# A minibinder against the helix and strand edge of a putative pterin-4-alpha-carbinolamine dehydratase

A tryptophan marked the binding site on this bacterial protein, a putative pterin-4-alpha-carbinolamine dehydratase from Pseudomonadota. It sat on an exposed strand, beside a helical face bearing phenylalanines and charged residues. All structures and outcomes described here were computed, and no affinity was measured.

Target sequence: MDDTRLKPEELNDALTAREGWALAEDETAITRDFKFADFREAFAFMSECALAAERLDHHPSWNNVYNRVGVSLTTHSSGGVSARDIEMSKIMDAAARRYGI

Starting 92-residue binder: SNITFFELAGFQIEEDGDEEEQLEIMIEVAEGLIEDLKEQAEEYLPSAVPDVEQLLEDLKKAKTPNDVAEIMNSAMKIQLDVEKAAEAAANQ

Backbone model:
């Protein structure tokens, strides 16, 4: 799996395709906040994403407060955002779509 | 080390939330996922079934969100083993 930090143009192109994801202020992570109808949906979403993270061997930094899940994706060994973060973001977006998000 | 989602996730209850209700929901979701895992294990990796059944028993005794998270972390490791076995069967 490619852990190389994306060049600025590559990152910008990837983020253009990922509505809802934003570059963190220090530019080392991409972030998205997900809001679900209730805790059940939020927890189910996190559970599905956790399994996907295990398959990729790449885990988000995230938190949950009731119906909200705040996500930050970074590749520590690269010092920034890599293709693995983009792939995980796509998986999380797909999982969220099951709840209309 | 094995890095898992639930070791890094924080579960916070809103000030007016019902902690018992949230725990019950976590248990229900986890139970459904582990029951699905059990069915897959019965078909593709029968040797794992006792471990999955133990996780279901542990879930009945869960008292905190962390109890559920630990059980789910164990379940995910078994899920990966079952998926590898299922892939091997499909390639034969």
């Amino acid at each position: 799996m490619d852990d190389t930090r994306l060049k600025p143009e590559e990152l910008n192109d990837a983020l253009t395709a990922r509505e809802g994801w934003a570059l963190a202020e220090d530019e080392t992570a991409i972030t998205r906040d997900f809001k679900f109808a209730d805790f059940r949906e939020a927890f189910a979403f996190m559970s599905e994403c956790a399994l996907a993270a295990e398959r990729l061997d790449h885990h988000p930094s995230w938190n949950n407060v009731y119906n909200r899940v705040g996500v930050s994706l970074t590749t520590h060994s690269s010092g920034g955002v890599s293709a693995r973060d983009i792939e995980m973001s796509k998986i999380m977006d797909a999982a969220a779509r099951r709840y209309g998000i | 080390s094995n890095i898992t989602f639930f070791e890094l996730a924080g579960f916070q209850i809103e000030e007016d939330g019902d902690e018992e209700e949230q725990l019950e929901i976590m248990i229900e979701v986890a139970e459904g996922l582990i029951e699905d895992l059990k069915e897959q294990a019965e078909e593709y990796l029968p040797s794992a079934v006792p471990d999955v059944e133990q996780l279901l028993e542990d879930l009945k005794k869960a008292k905190t969100p962390n109890d559920v998270a630990e059980i789910m972390n164990s379940a995910m490791k078994i899920q990966l083993d079952v998926e590898k076995a299922a892939e091997a069967a499909a390639n034969q």

Initially, binder strand 2 paired with the target backbone at N64 and Y66, near the tryptophan, W62. Binder helix 1 covered target F39, R40 and F43, while helix 3 lay across target A50, L51, E54 and R55. Each variant carried substitutions in the binder and was compared with the parent sequence, the best design up to that point.

## The binder loop and helix 1

L8R made no appreciable difference to predicted complex formation, and the parent sequence was kept. Leucine and arginine both only grazed target P60 and W62, which suggested that neither contributed much from this loop position.

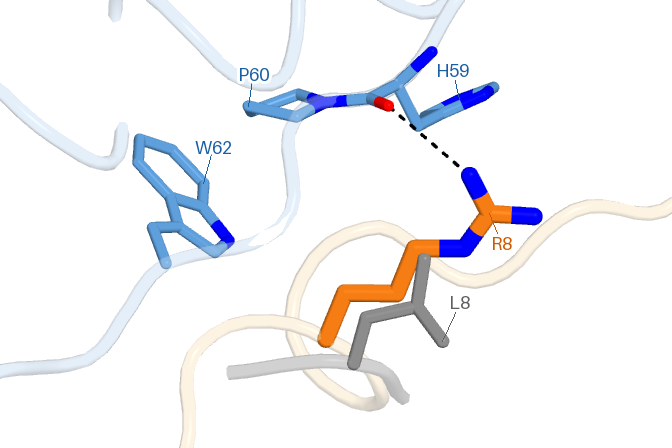
L8R beside target H59, P60 and W62, with the old side chain in gray, the new one in orange and target residues in blue. Each close-up shows one of several predicted models, with close polar atoms joined by dashes; the description keeps to bonds found in a majority of the models.

The M26S variant was predicted to bind much less strongly than the parent sequence. Methionine had rested against target F39 and F43, whereas the serine variant could not be placed reliably. A small polar side chain probably left these aromatic rings without a hydrophobic partner.

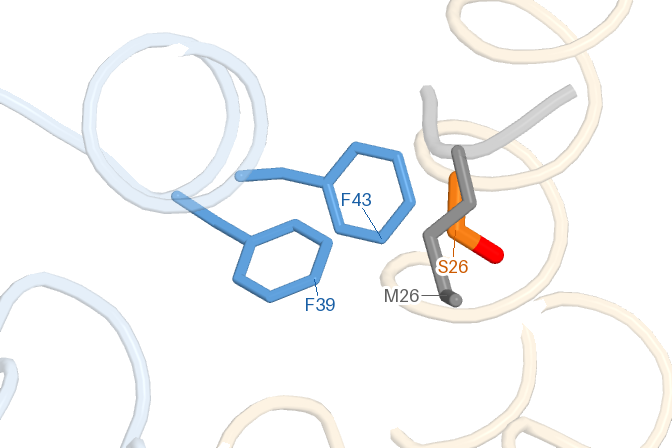
M26S with target F39 and F43.

After A9L, M26Y, E28W and E83W, predicted binding was far worse, again without a dependable pose. The tryptophans removed the acids that had paired with target R40 and R55, while larger side chains replaced those facing target W62, F39 and F43. Lost charge pairing and crowding were both plausible causes.

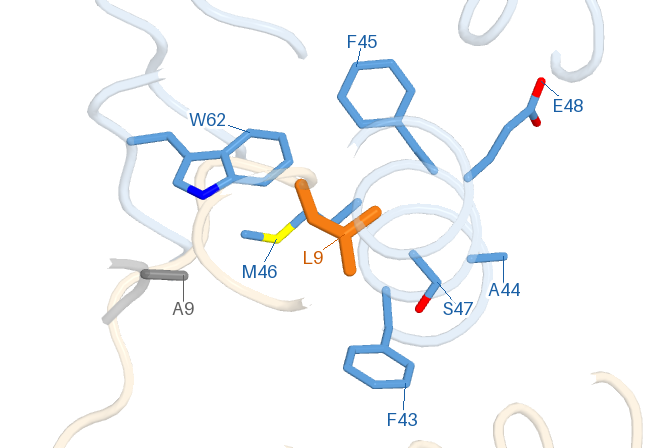
A9L, with the variant laid onto the parent pose, near target F43, M46, S47 and W62.

## Strand 2 and its neighbours

The variant with L8F, F11L, E15Y and M76F had a higher predicted affinity and became the parent sequence. The pose shifted, and binder F8 now met target E54. L11 lay against target M46, W62 and N63, where phenylalanine had touched F43, M46 and N64. Y15 reached target F39 and Y66, unlike the unengaged glutamate, and F76 exchanged target E54 for S47 while retaining A50 and L51.

Binder I13 also settled onto target F43 and M46, although binder F5 lost its packing. Better coverage of the nonpolar surface may have explained the gain, but no single substitution could be credited.

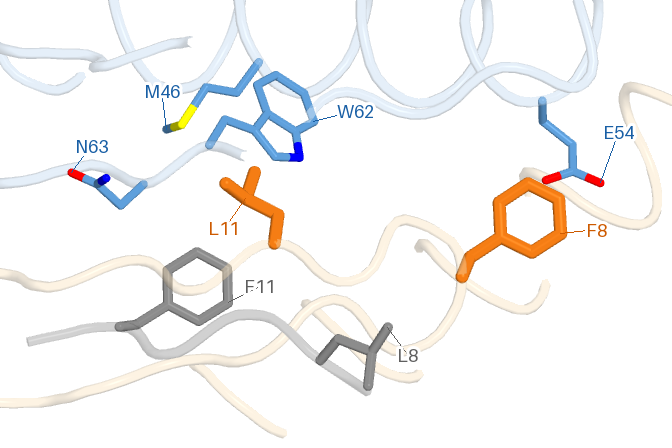
F11L and L8F, with the old binder laid onto the new pose, near target M46, E54, W62 and N63.

In a word, the prediction for E14I, I25W and M26V was unfavorable, by a wide margin. Position 14 kept its backbone hydrogen bond to target Y66, but positions 12 and 14 both lost theirs to N64. W25 and V26 retained their predecessors' partners. Weaker strand pairing or a poorer fit of helix 1 may have been responsible.

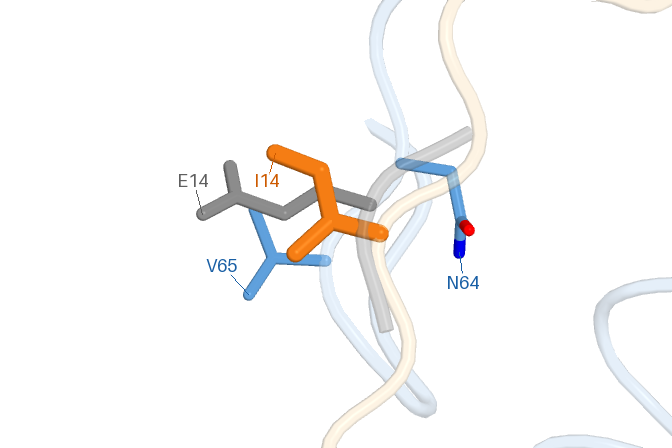
E14I with target N64 and V65.

For A9I, I13E, L33E and E83D, the computed consequence was a large loss. In a shifted pose, E13 gave up isoleucine's contacts with target F39, F43, M46 and N64, and I9 left target A50. Binder L11 and Q12 also lost contacts. E33 hydrogen-bonded to target S47 and D83 preserved the R55 salt bridge, but these apparently could not offset the lost packing.

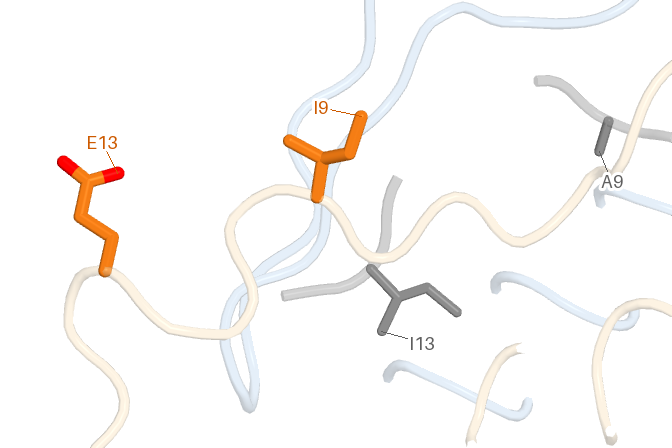
A9I and I13E, with the old binder laid onto the new pose and no target residue close enough to draw.

The I13R, E14L and I25L variant was expected to bind far less strongly, and no reliable complex emerged. It again put a charge where I13 had filled a hydrophobic patch. That was a plausible cause, although the leucines also altered positions facing target V65, F39 and R40.

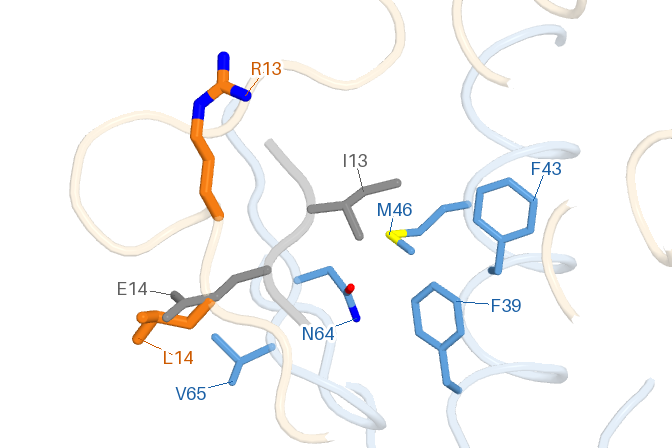
I13R and E14L, with the variant laid onto the parent pose, near target F39, F43, M46, N64 and V65.

## Helices 1 and 3

Predicted binding after E21D was on par with that of the parent sequence, which was retained. Neither acid made steady contact with the target. New contacts from binder F8 to target F43 and binder D16 to target Y66 brought no evident benefit.

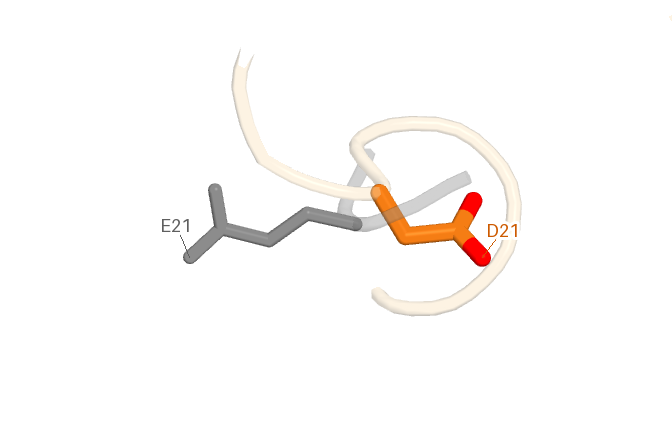
E21D, with no target residue close enough to draw.

With A9I, Q22R and F76L, computed affinity was much lower. I9 moved from target A50 to F43, and R22 stayed on target F39. L76 kept target L51 and gained E54 but lost S47 and A50. Binder L11 also came away from target M46, W62 and N63, suggesting that the disturbance had spread to the strand.

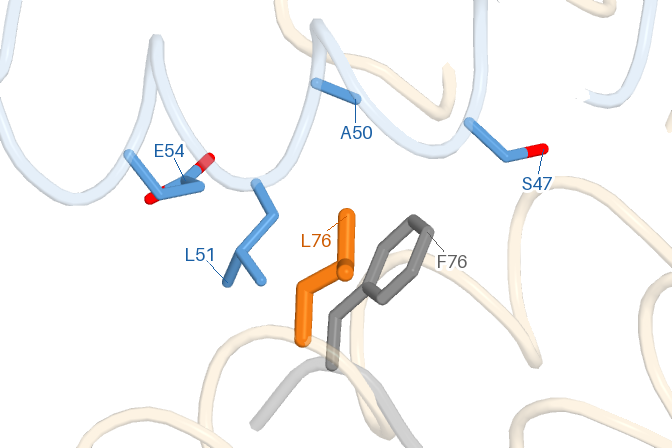
F76L with target S47, A50, L51 and E54.

The prediction for F8T, M26T and Q79F was, in short, far worse. T8 replaced packing against target E54 with a hydrogen bond, T26 still touched target F39 and F43, and F79 remained on target L51. Binder A9 and L80 lost contact with target A50 and L51, respectively. The smaller threonines may have buried less surface.

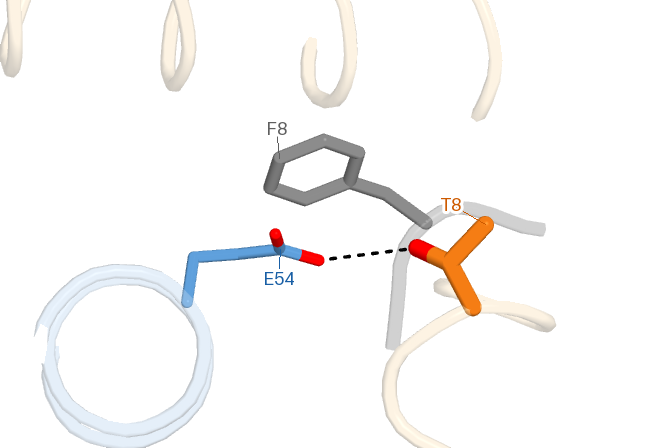
F8T with target E54.

## The patch between target helix and strand

I13L left predicted complex formation essentially unchanged and was not carried forward. Leucine kept the contact with target N64 but lost those with F39, F43 and M46. The contacts did not explain this tolerance, although leucine, unlike the glutamate and arginine tried earlier, remained nonpolar.

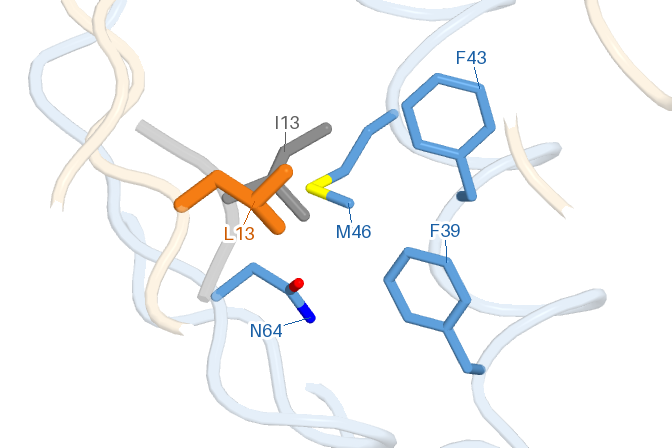
I13L with target F39, F43, M46 and N64.

The L11F, Q12E and E28K variant was modelled as binding much less strongly. F11 held only target W62, and E12 lost the backbone bond to target N64. K28 no longer paired with target R40, as expected when a base replaces an acid. Both the strand and helix 1 thus appeared less well anchored.

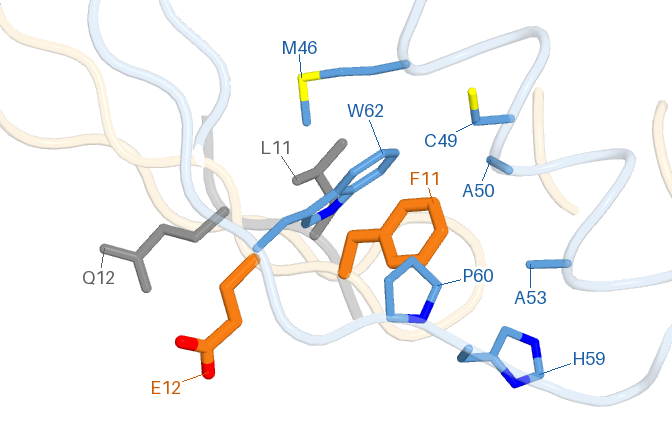
L11F and Q12E near target M46, A50, H59, P60 and W62.

After L11M, I25Y, Q79F and L80R, predicted binding was worse. M11 and F79 kept their partners, but Y25 lost target F39. R80 traded packing on target L51, E54 and R55 for salt bridges with E54 and D57, while binder E83 lost its bridge to R55. The new ion pairs apparently did not repay these losses.

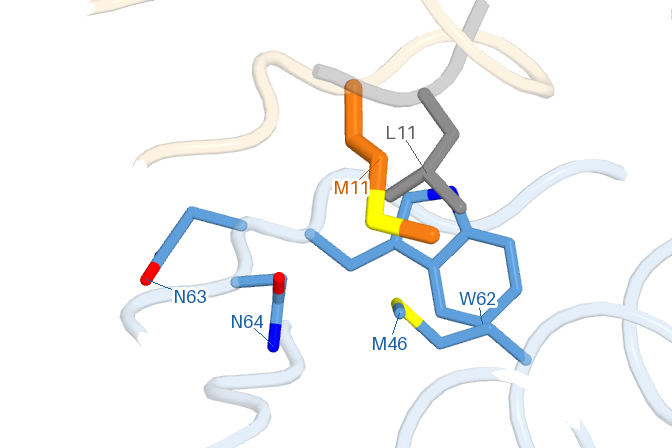
L11M with target M46, W62, N63 and N64.

## The rim, the strand pairing and helix 3

The D16P, L33R and A69M variant had a higher expected affinity and became the parent sequence. P16 lay against target Y66 and M69 reached target F43, both from previously unengaged positions. R33 packed against target S47, which leucine had only brushed. Together, the substitutions probably helped by enlarging the interface while preserving existing contacts.

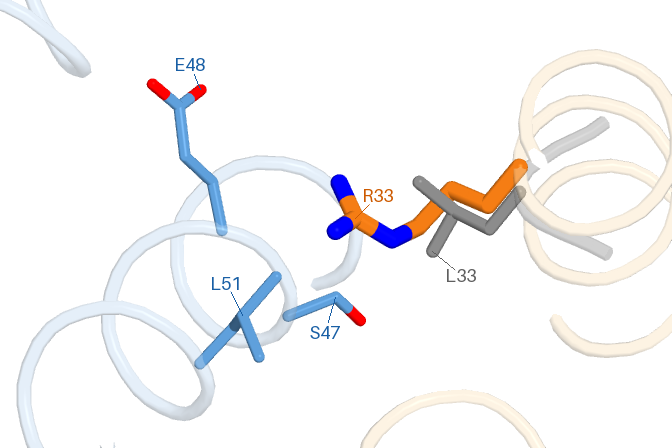
L33R with target S47, E48 and L51.

Put briefly, the prediction for L11V, Q12S, V29L and M72L was worse. S12 added a backbone bond to target W62, L29 added contact with target R40, and L72 reached target F43. The shorter V11, however, lost target M46. That loss, or crowding around F43, may have outweighed the additions.

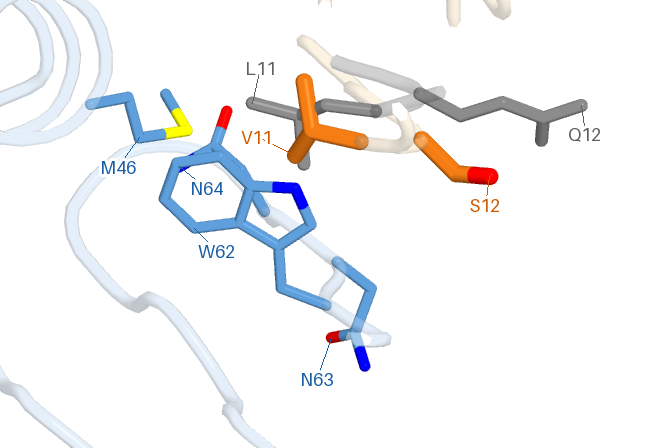
L11V and Q12S with target M46, W62, N63 and N64.

Q54K, in binder helix 2, had no clear consequence for predicted binding, so the parent sequence stood. Neither glutamine nor lysine made steady contact with the target, which probably explained why the added charge was tolerated.

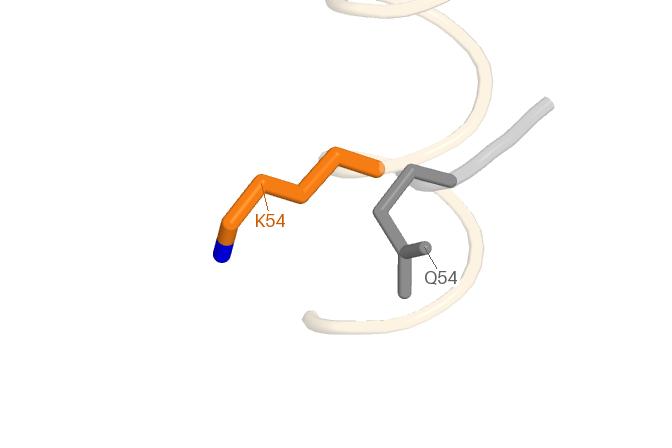
Q54K, with no target residue close enough to draw.

The L11K, E14D and E83Q variant was predicted to bind far less strongly. K11 lost leucine's packing and scarcely reached target W62, whose hydrogen bond with the binder A9 backbone also disappeared. D14 preserved the strand pairing, but neutral Q83 lost the salt bridge to target R55. The substitutions at 11 and 83 were therefore the likelier causes.

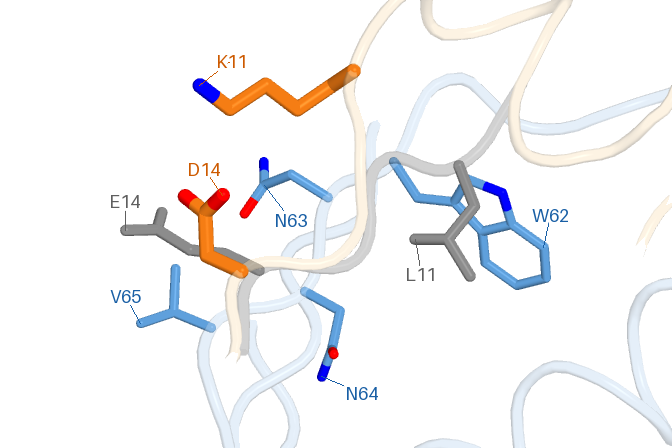
L11K and E14D, with the old binder laid onto the new pose, near target W62, N63, N64 and V65.

Predicted binding after Q79M was better, and this variant became the parent sequence. Both side chains touched target L51, but flexible, nonpolar methionine probably suited the leucine better than an amide did. The rigid phenylalanine tried here had appeared only in poorer combinations. Binder F6 also gained contacts with target M46 and S47, and binder E83 packed against R55, although A9 left target A50.

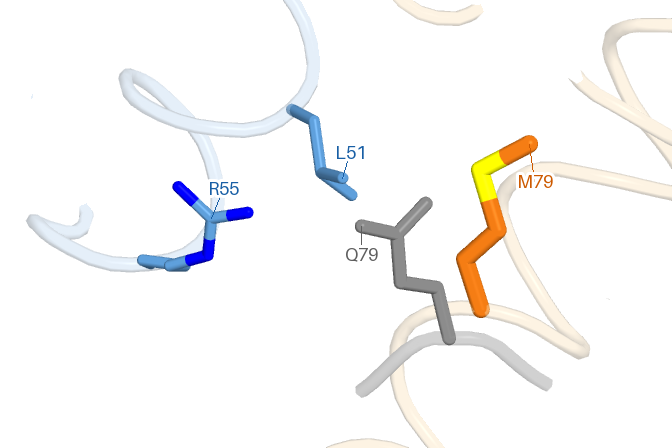
Q79M with target L51 and R55.

With L11V, Q22F and M26Y, computed affinity was much lower. All three positions kept their target partners, but binder F6 lost target M46, S47 and A50. Larger rings against target F39 and F43 may have displaced the binder, although valine's contribution could not be separated.

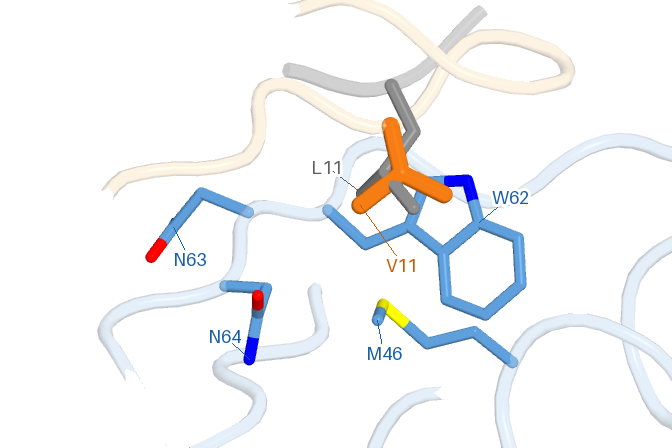
L11V with target M46, W62, N63 and N64.

## The interface as a whole

The best design combined L8F, F11L, E15Y, M76F, D16P, L33R, A69M and Q79M. It had a confidently modelled interface and was predicted to bind far better than the starting binder.

Final sequence: SNITFFEFAGLQIEYPGDEEEQLEIMIEVAEGRIEDLKEQAEEYLPSAVPDVEQLLEDLKKAKTPNDVMEIMNSAFKIMLDVEKAAEAAANQ

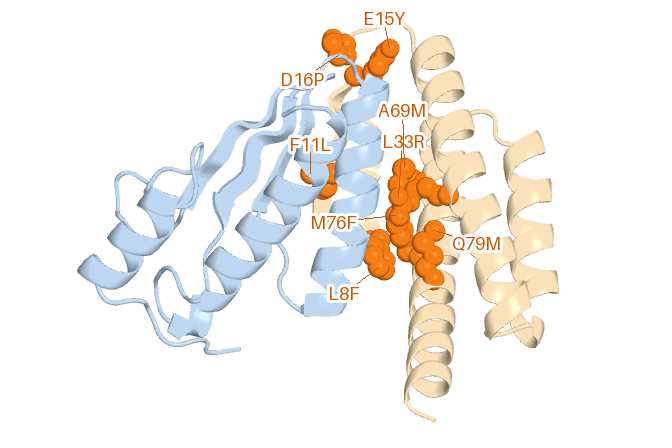
The final complex, with the target in pale blue, the binder in pale orange and side chains differing from the start as orange spheres.

The predictions favored nonpolar coverage of target F39, F43, M46 and W62, with leucine at binder position 11, isoleucine or leucine at 13, and methionine at 26. They also favored F76 and M79 against target L51, backbone pairing from position 14 to target N64 and Y66, and acids at 28 and 83 opposite target R40 and R55. Binder F8, Y15, P16, R33 and M69 extended this surface, although each was supported only in combination.

The predictions argued most directly against serine at 26, and every other replacement there also belonged to a much poorer variant. With less certainty, they argued against charges at 11 or 13, larger side chains at 9, and removal of either salt bridge. Substitutions at the noncontacting binder positions 21 and 54 offered no predicted gain.